A surface that mixes exposed hydrocarbon, open backbone and acidic side chains poses an awkward chemical problem. A binder has to cover the greasy parts while replacing the water it strips from the polar ones. One such surface belongs to a DksA C4-type domain-containing protein from Streptomyces, approached here with a 122-residue nanobody. Every structure and binding effect below came from computation, and none was measured.

Target sequence, possibly one domain of the protein: MLAVSERVTGLNGAPDQTIWHKPVGRIVDEWQNIACSAEEGILSPRAKEDVPIRLDRENEAWCPDCLNLHRQQRRATTQEPPR

Starting nanobody: QVQLQESGGGLVQAGGSLRLSCAKSGRTRRINLDGWFRQAPGKEREFVAAIFVYVGITNYADSVKGRFTILRDKGMNTAYLQMNSLEPEDTAVYYCAARDSRNSKSEEMNFWGQGTQVTVSS

The two are predicted to dock like this:
């Protein structure tokens, strides 16, 4: 799925996390709207990537709401297993 | 703009269990990290546990690993700290905390509860 990343800084020496979001619309003034929120987005996003639904790396995950919205659009044929 | 309210503290015997709750209210959609910290008398506040809100990945202080579990409600408004096998050294004021997504590039928490006392007796 085409996605945009959010980096979330870890606490107490924990590694940073990458959260993948479904983008909505074009970047405007360095702001990328995301599907899971009408109010939130990503400032100065990195390049969008085609990210697999099944992630196999530590320290990254899908935003659950963005993933659910994607699955609702495709619910007739495919469902990703929970991690 | 986010308010945190702790509950579940109290007096418990060593080896016992408690579950702390942290109810969040206000504009909670921006919260991307929930955490628990504690402060014993005469000591600095120390990290206990954190959970990344979206991914559910957890991180614990070494002193509590295997005994404490941080959990979240499916409704995303309540975080919990399940504390098992409690020891007298766990006696402290426990604080819940939350971090705003606009501050996701910082290690600092943006919102803090007032704290709840946990006392573990022999």
């Amino acid at each position: 799925m085409l996605a945009v990343s959010e980096r979330v800084t870890g606490l107490n020496g924990a590694p940073d996390q990458t959260i993948w979001h479904k983008p909505v619309g074009r970047i405007v003034d360095e702001w990328q709207n995301i599907a899971c929120s009408a109010e939130e987005g990503i400032l100065s996003p990195r390049a969008k990537e085609d990210v697999p639904i099944r992630l196999d790396r530590e320290n990254e995950a899908w935003c659950p709401d963005c993933l659910n919205l994607h699955r609702q659009q495709r619910r007739a044929t495919t469902q990703e297993p929970p991690r | 703009q986010v308010q945190l309210q702790e509950s579940g503290g109290g007096l418990v015997q060593a080896g016992g269990s408690l579950r702390l709750s942290c109810a969040k209210s206000g504009r909670t959609r921006r919260i991307n990290l929930d955490g628990w910290f504690r402060q014993a008398p005469g000591k600095e506040r120390e990290f206990v546990a954190a959970i990344f809100v979206y991914v559910g990945i957890t991180n614990y202080a070494d002193s509590v690993k295997g005994r404490f579990t941080i959990l979240r409600d499916k409704g995303m408004n309540t975080a919990y700290l399940q504390m098992n096998s409690l020891e007298p050294e766990d006696t402290a004021v426990y604080y819940c905390a939350a971090r705003d997504s606009r501050n996701s590039k910082s290690e600092e928490m943006n919102f803090w509860g007032q704290g709840t006392q946990v006392t573990v007796s022999s």

Residues are numbered sequentially along each chain, without an antibody numbering scheme. In the starting model, all three of the binder's CDR loops gathered around the target's Val8 to Leu11, with further contacts out to Gln17, Ile19, Glu40 and Pro64. Each variant was built on and compared with the best design so far, called the template.

## Variant 1: L33I and V55T

Given L33I in CDR1 and V55T in CDR2, the model expected improved binding. Leu33 had rested against the target's Leu11, while isoleucine reached Val8 as well. Val55 had only grazed the target. Threonine, similar in shape but carrying a hydroxyl, hydrogen-bonded to the target's Gln17 and settled against its Asn59 and Glu60. The neighboring binder residue Ile57 also gained contacts. Either swap could have helped, and both entered the template.

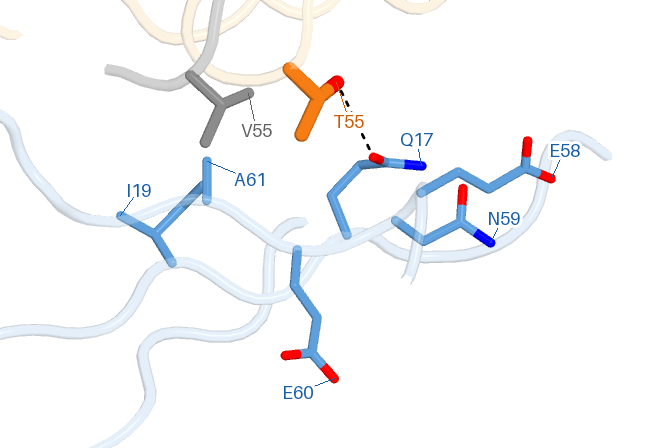
V55T near the target's Gln17, Asn59 and Glu60, with the old side chain gray, the new one orange and target residues blue. These views use one predicted model apiece and draw its polar contacts as dashes; some don't hold up in repeat predictions, and the text doesn't count them.

## Variant 2: I57K and R99H

Predicted binding with I57K in CDR2 and R99H in CDR3 worsened. Lysine traded Ile57's packing against the target's Glu58 and Asn59 for a salt bridge to Glu58. Histidine lost Arg99's hydrogen bond to the backbone of the target's Thr9. The new charge pair was evidently not enough, though this variant could not separate the two swaps.

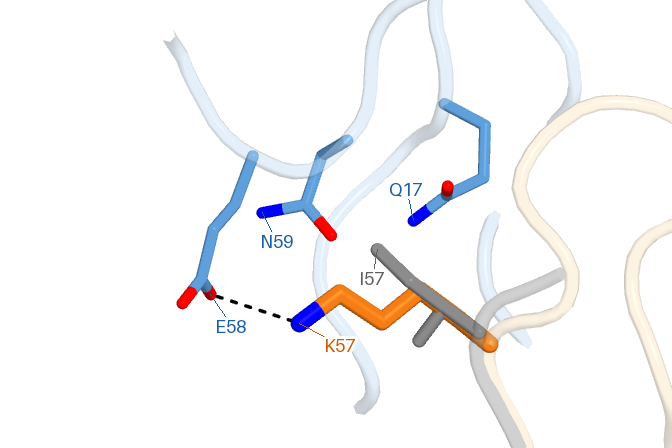
I57K beside the target's Gln17, Glu58 and Asn59.

## Variant 3: T55L

T55L in CDR2 strongly disfavored binding in the prediction. No reliable pose emerged, so there were no new contacts to inspect. Leucine is larger than threonine and has no hydroxyl to offer the target's Gln17, so crowding and a lost hydrogen bond were both plausible causes.

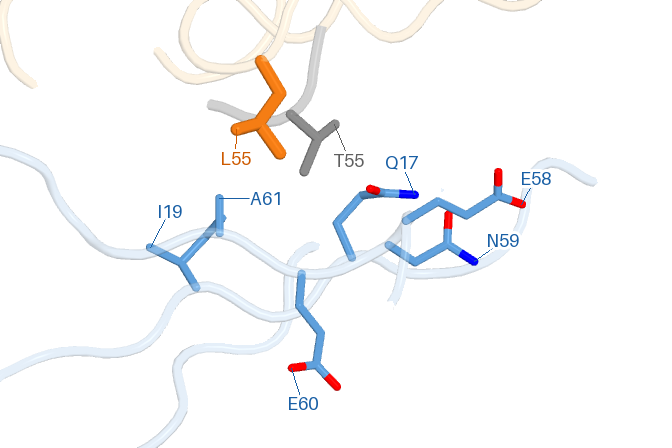
T55L laid onto the earlier design's pose, near the target's Gln17, Asn59 and Glu60.

## Variant 4: R30S

Given R30S in CDR1, the model expected essentially unaltered binding. Arg30 had formed a salt bridge with the target's Glu40, which serine scarcely reached. Exposed charge pairs compete with water and often yield little net benefit, as may have been the case here. The template kept arginine.

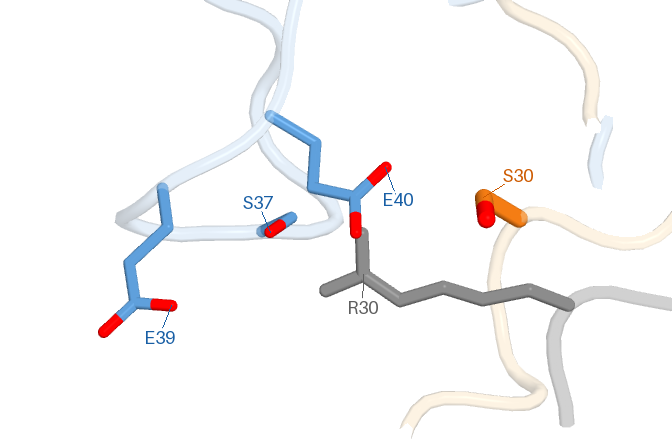
R30S near the target's Ser37, Glu39 and Glu40.

## Variant 5: I33M and S106T

Predicted binding with I33M in CDR1 and S106T in CDR3 held about level. Methionine stayed on the target's Leu11 but gave up isoleucine's contact with Val8. Position 106 only brushed the target's Thr9 with either side chain. Position 33 seemed to tolerate different hydrophobic shapes, but neither swap was adopted.

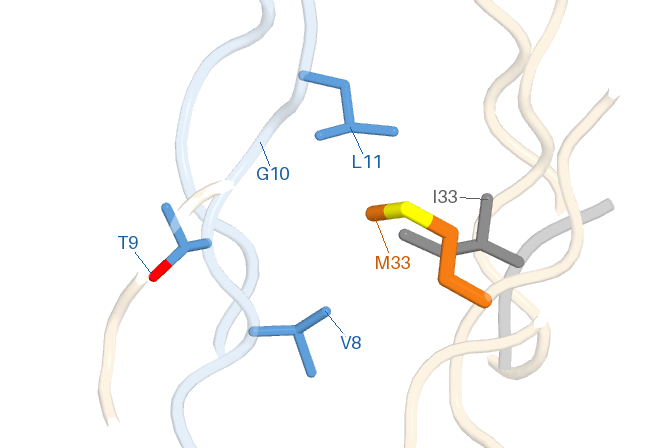
I33M beside the target's Val8, Gly10 and Leu11.

## Variant 6: R30H

R30H in CDR1 disfavored modelled binding. Histidine lay against the target's Cys36 and Glu40 in place of arginine's salt bridge. Serine had lost that bridge without a penalty, so the missing charge was an incomplete explanation. The rigid ring may have fitted poorly here.

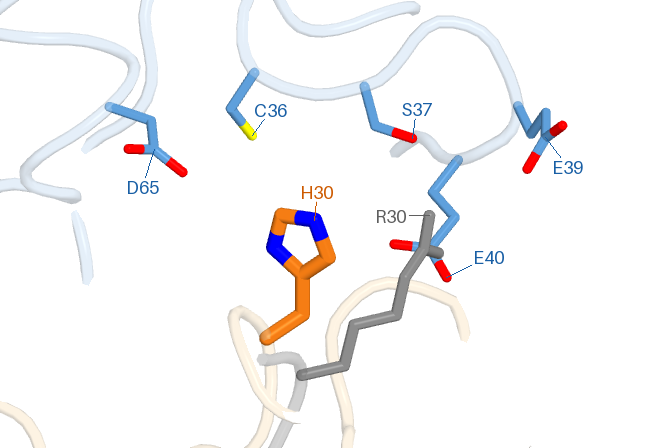
R30H near the target's Cys36, Glu39 and Glu40.

## Variant 7: N59D

Given N59D in the binder's CDR2, the model expected diminished binding. The asparagine had hydrogen-bonded to the backbone of the target's Leu11 and leaned on Ala14, whereas aspartate made only glancing contact. The two have nearly the same shape, but aspartate lacks the amide's hydrogen bond donor. That loss, or the cost of shielding a charge from water, probably mattered.

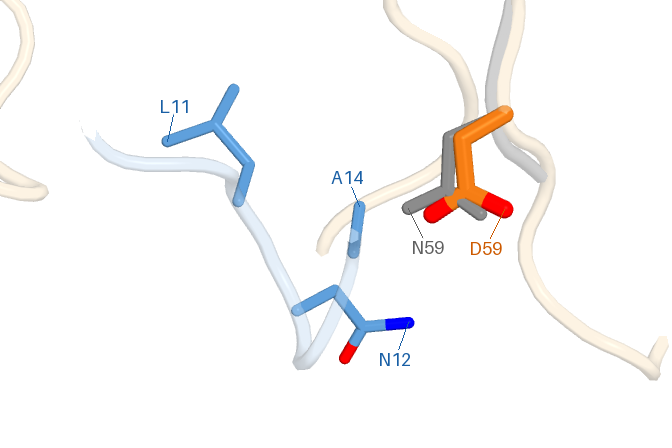
The binder's N59D beside the target's Leu11, Asn12 and Ala14.

## Variant 8: T55Y

Predicted binding with T55Y in CDR2 worsened sharply, and the model could not place the binder with confidence. Tyrosine has a hydroxyl, but carries it at the far end of a large ring. It was probably unable to reproduce threonine's short reach to the target's Gln17.

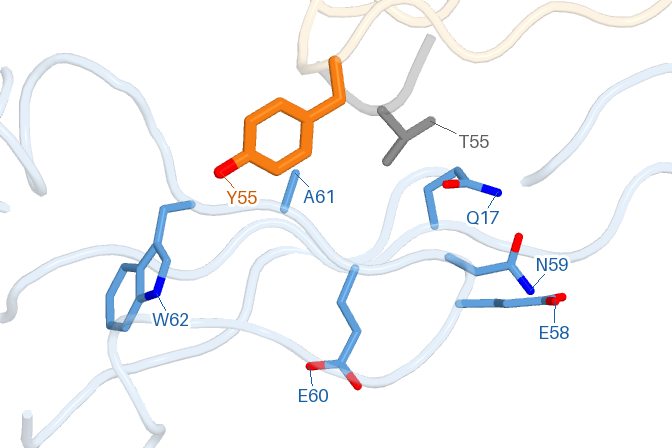
T55Y near the target's Gln17, Glu60 and Trp62.

## Variant 9: R99H

On its own, R99H in CDR3 disfavored binding in the model. The hydrogen bond to the target's Thr9 backbone vanished again, and the binder's Ser104 lost contact with the target's Glu6 and Val8. New hydrogen bonds to Glu6 from the binder's Asn32 and Ser101 did not compensate. Histidine was likely too short to stand in for arginine, and this swap may have explained the earlier double variant's decline.

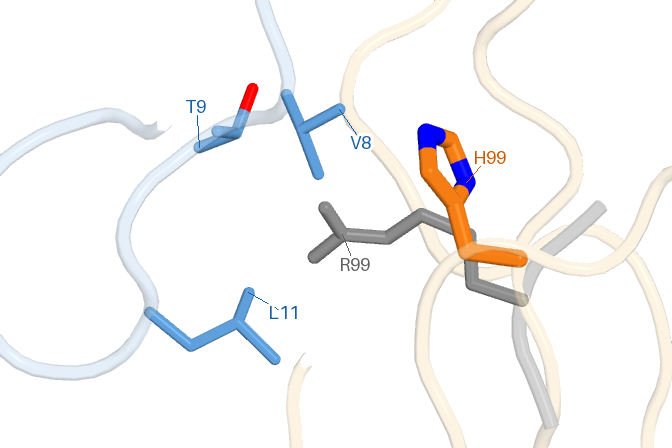
R99H near the target's Val8, Thr9 and Leu11.

## Variant 10: F52I

Given F52I in CDR2, the model expected greatly diminished binding and found no dependable pose. Phe52 had lain across the target's Val8, Gly10 and Gln17. Glycine leaves its backbone open to a flat ring, and branched isoleucine, although hydrophobic, probably could not cover the same surface.

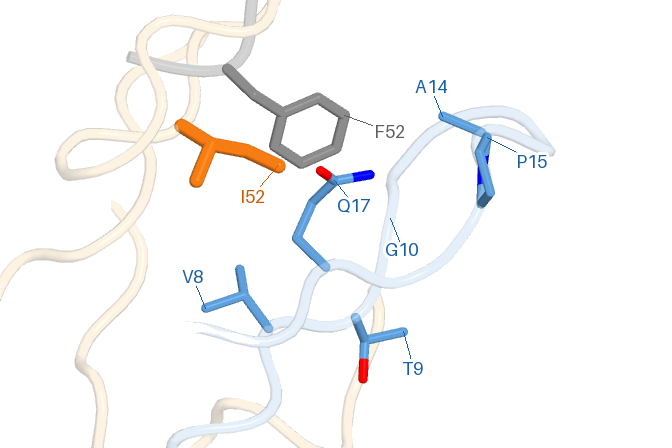
F52I beside the target's Val8, Gly10 and Gln17.

## Variant 11: F52R

Predicted binding with F52R also fell steeply, again without a trustworthy pose. Arginine has a flat tip, but it is charged and flexible, and the patch under Phe52 offered no acidic partner. Together, the two replacements suggested a need for a broad, uncharged ring.

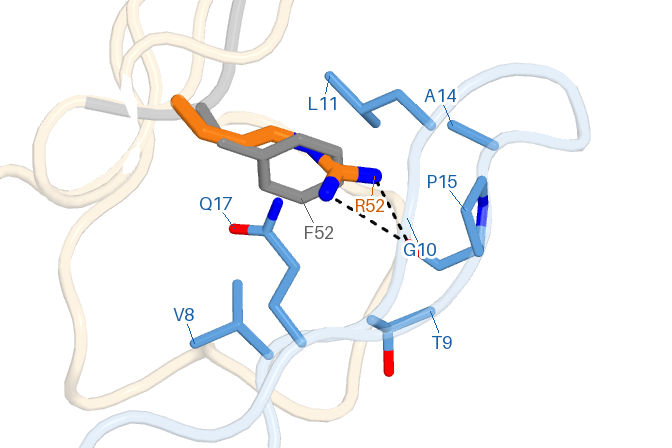
F52R near the target's Val8, Gly10, Ala14 and Gln17.

## Variant 12: S104G

S104G in CDR3 had a roughly neutral influence on predicted binding. Glycine gave up serine's hydrogen bond to the target's Glu6 and its packing on Glu6 and Val8. It kept its backbone hydrogen bonds to the target's Thr9, although the binder's Lys105 lost its own. The serine side chain appeared dispensable, but stayed in the template.

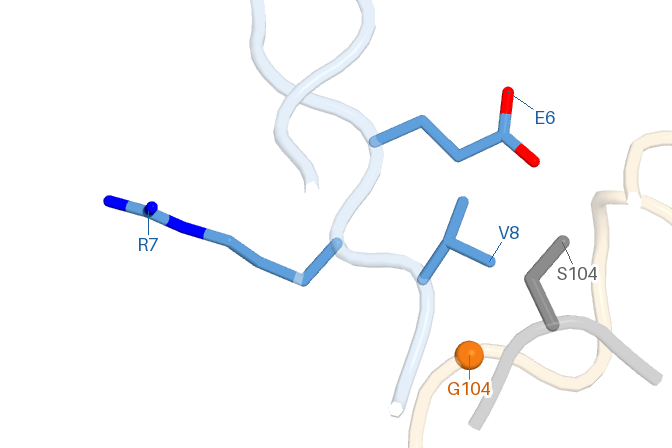
S104G beside the target's Glu6, Arg7 and Val8.

## Variant 13: M109V

Given M109V in CDR3, the model expected improved binding. Met109 had pressed against the target's Leu11, which the shorter valine hardly touched. Elsewhere, the binder's Ala50 met Leu11, its Ile33 reached Gly10, and its Arg27 formed a salt bridge with Glu40, while its Thr55 and Ser104 lost some contacts. Removing bulk may have let the target's loop seat differently, since valine's own contacts did not explain the gain. This variant became the template.

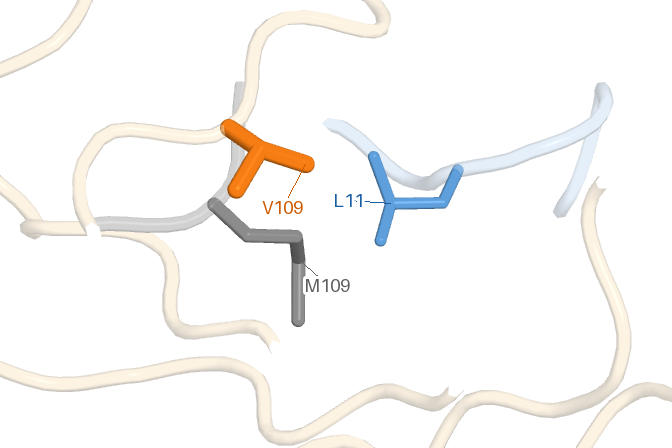
M109V next to the target's Leu11.

## Variant 14: E107D

Computed binding with E107D in CDR3 held roughly steady. Glu107 had skimmed the target's loop from Gly10 to Gly13, and aspartate skimmed only Gly10 and Leu11. With the charge preserved and the contact so light, there was probably little to lose. Glutamate was retained.

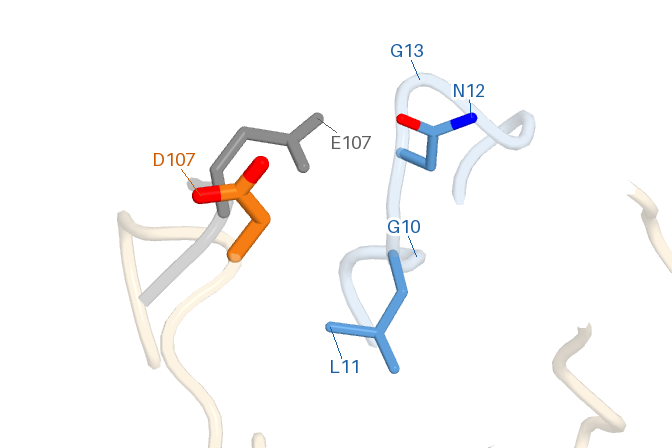
E107D near the target's Gly10, Leu11, Asn12 and Gly13.

## Variant 15: S104T

S104T in CDR3 was about neutral for predicted binding. In the current template Ser104 had no consistent target contact, and threonine merely grazed the target's Thr9. The extra methyl group apparently had little to work with, and the swap was not kept.

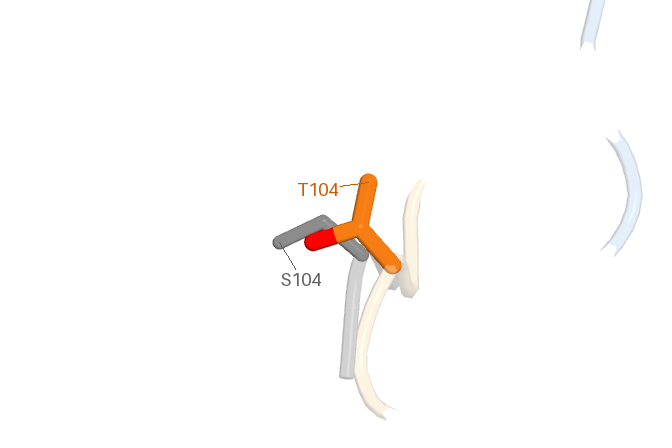
S104T, with no target residue close enough to be drawn.

## Variant 16: T55N and E107P

Given T55N in CDR2 and E107P in CDR3, the model expected diminished binding. Asparagine preserved the hydrogen bond to the target's Gln17 but lost threonine's packing there. Proline, which restricts backbone shape, lost the light touch on the target's loop. The binder's Arg27 also lost salt bridges to the target's Glu39 and Glu40. Neither swap could be singled out as the cause.

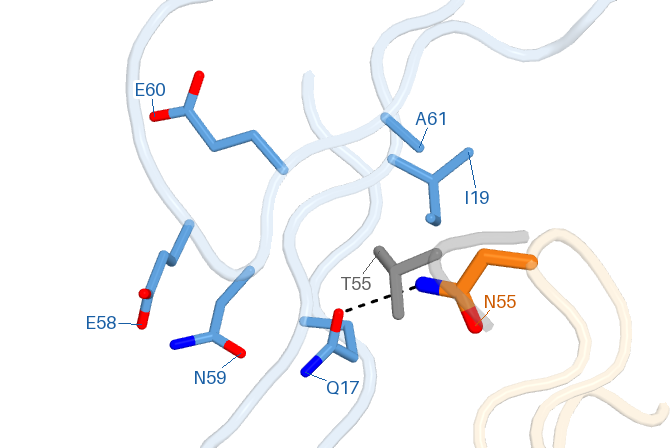
T55N beside the target's Gln17, Ile19 and Glu60.

## Variant 17: T55Q

Predicted binding with T55Q in CDR2 worsened. Glutamine lay against the target's Gln17 and Ile19 but made no hydrogen bond, and the binder's Ile57 came away from the target's Glu58. Polarity alone seemed insufficient. Like the other replacements for Thr55, glutamine was larger and lacked its compact branching next to the backbone.

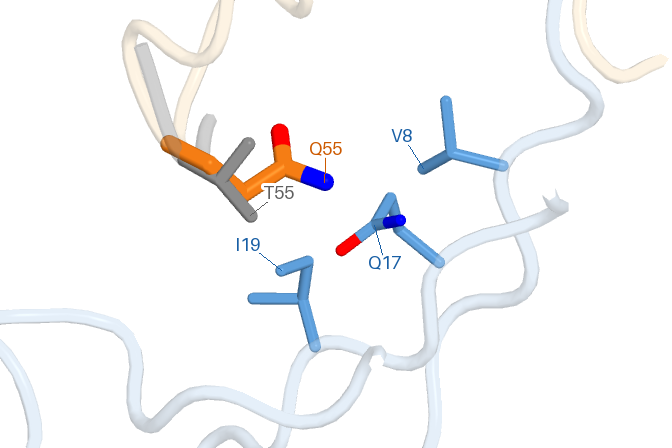
T55Q near the target's Val8, Gln17 and Ile19, with the old binder laid onto the new pose.

## Variant 18: N32R

N32R in CDR1 favored binding in the prediction. Asn32 had rested on the target's Val8. Arginine kept that contact, lay along the target's Glu6 and formed a salt bridge with it. Its long chain and charged tip plausibly suited a spot where a hydrophobic residue adjoins an acid. The binder's Thr55 regained the target's Glu60, while its Arg27 lost the bridge to Glu40. The swap was kept.

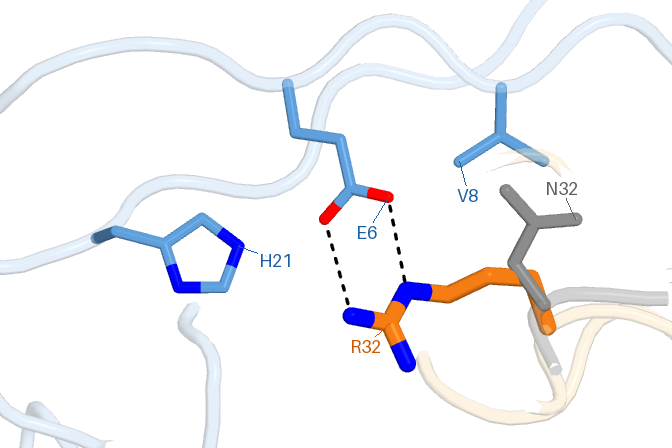
N32R beside the target's Glu6, Val8 and His21.

## What this target asked of a binder

The best design carried N32R, L33I, V55T and M109V. Its predicted binding was far better than the starting nanobody's, with moderate confidence in the modelled interface.

Final sequence: QVQLQESGGGLVQAGGSLRLSCAKSGRTRRIRIDGWFRQAPGKEREFVAAIFVYTGITNYADSVKGRFTILRDKGMNTAYLQMNSLEPEDTAVYYCAARDSRNSKSEEVNFWGQGTQVTVSS

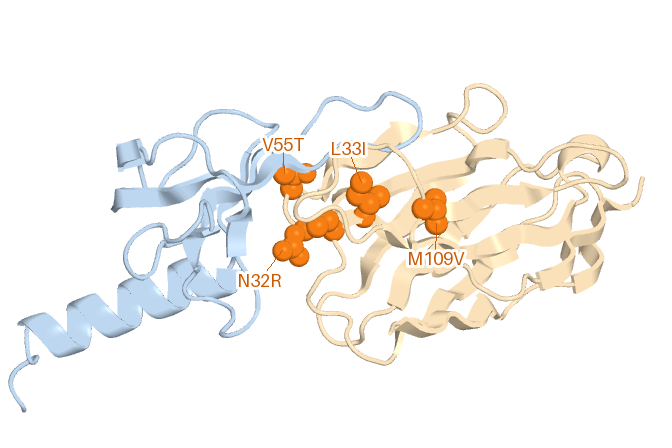
The final complex, with the target pale blue, the binder pale orange and side chains that differ from the start shown as orange spheres.

The predictions favored hydrophobic cover for the target's Val8, Gly10 and Leu11, with an aromatic ring at binder position 52, a nonpolar side chain at 33, and compact valine over methionine at 109. The binder's Phe47 and Ala50 also lined Leu11, and its Tyr54 covered Ile19 and Pro64, though these three were never varied.

Polar contacts appeared to need the right reach and geometry. The model preferred the binder's Arg99 and Asn59 against the backbone of the target's Thr9 and Leu11, and small, branched Thr55 against Gln17. Arginine at binder position 32 was favored beside the target's Glu6, whereas Arg30's salt bridge to Glu40 seemed optional. Binder positions 104 and 106 tolerated the small changes tried, and 107 accepted a shorter acid.

The predictions argued most strongly against removing the ring at 52 or putting leucine or tyrosine at 55. They also disfavored glutamine at 55, aspartate at 59, and histidine at 30 or 99.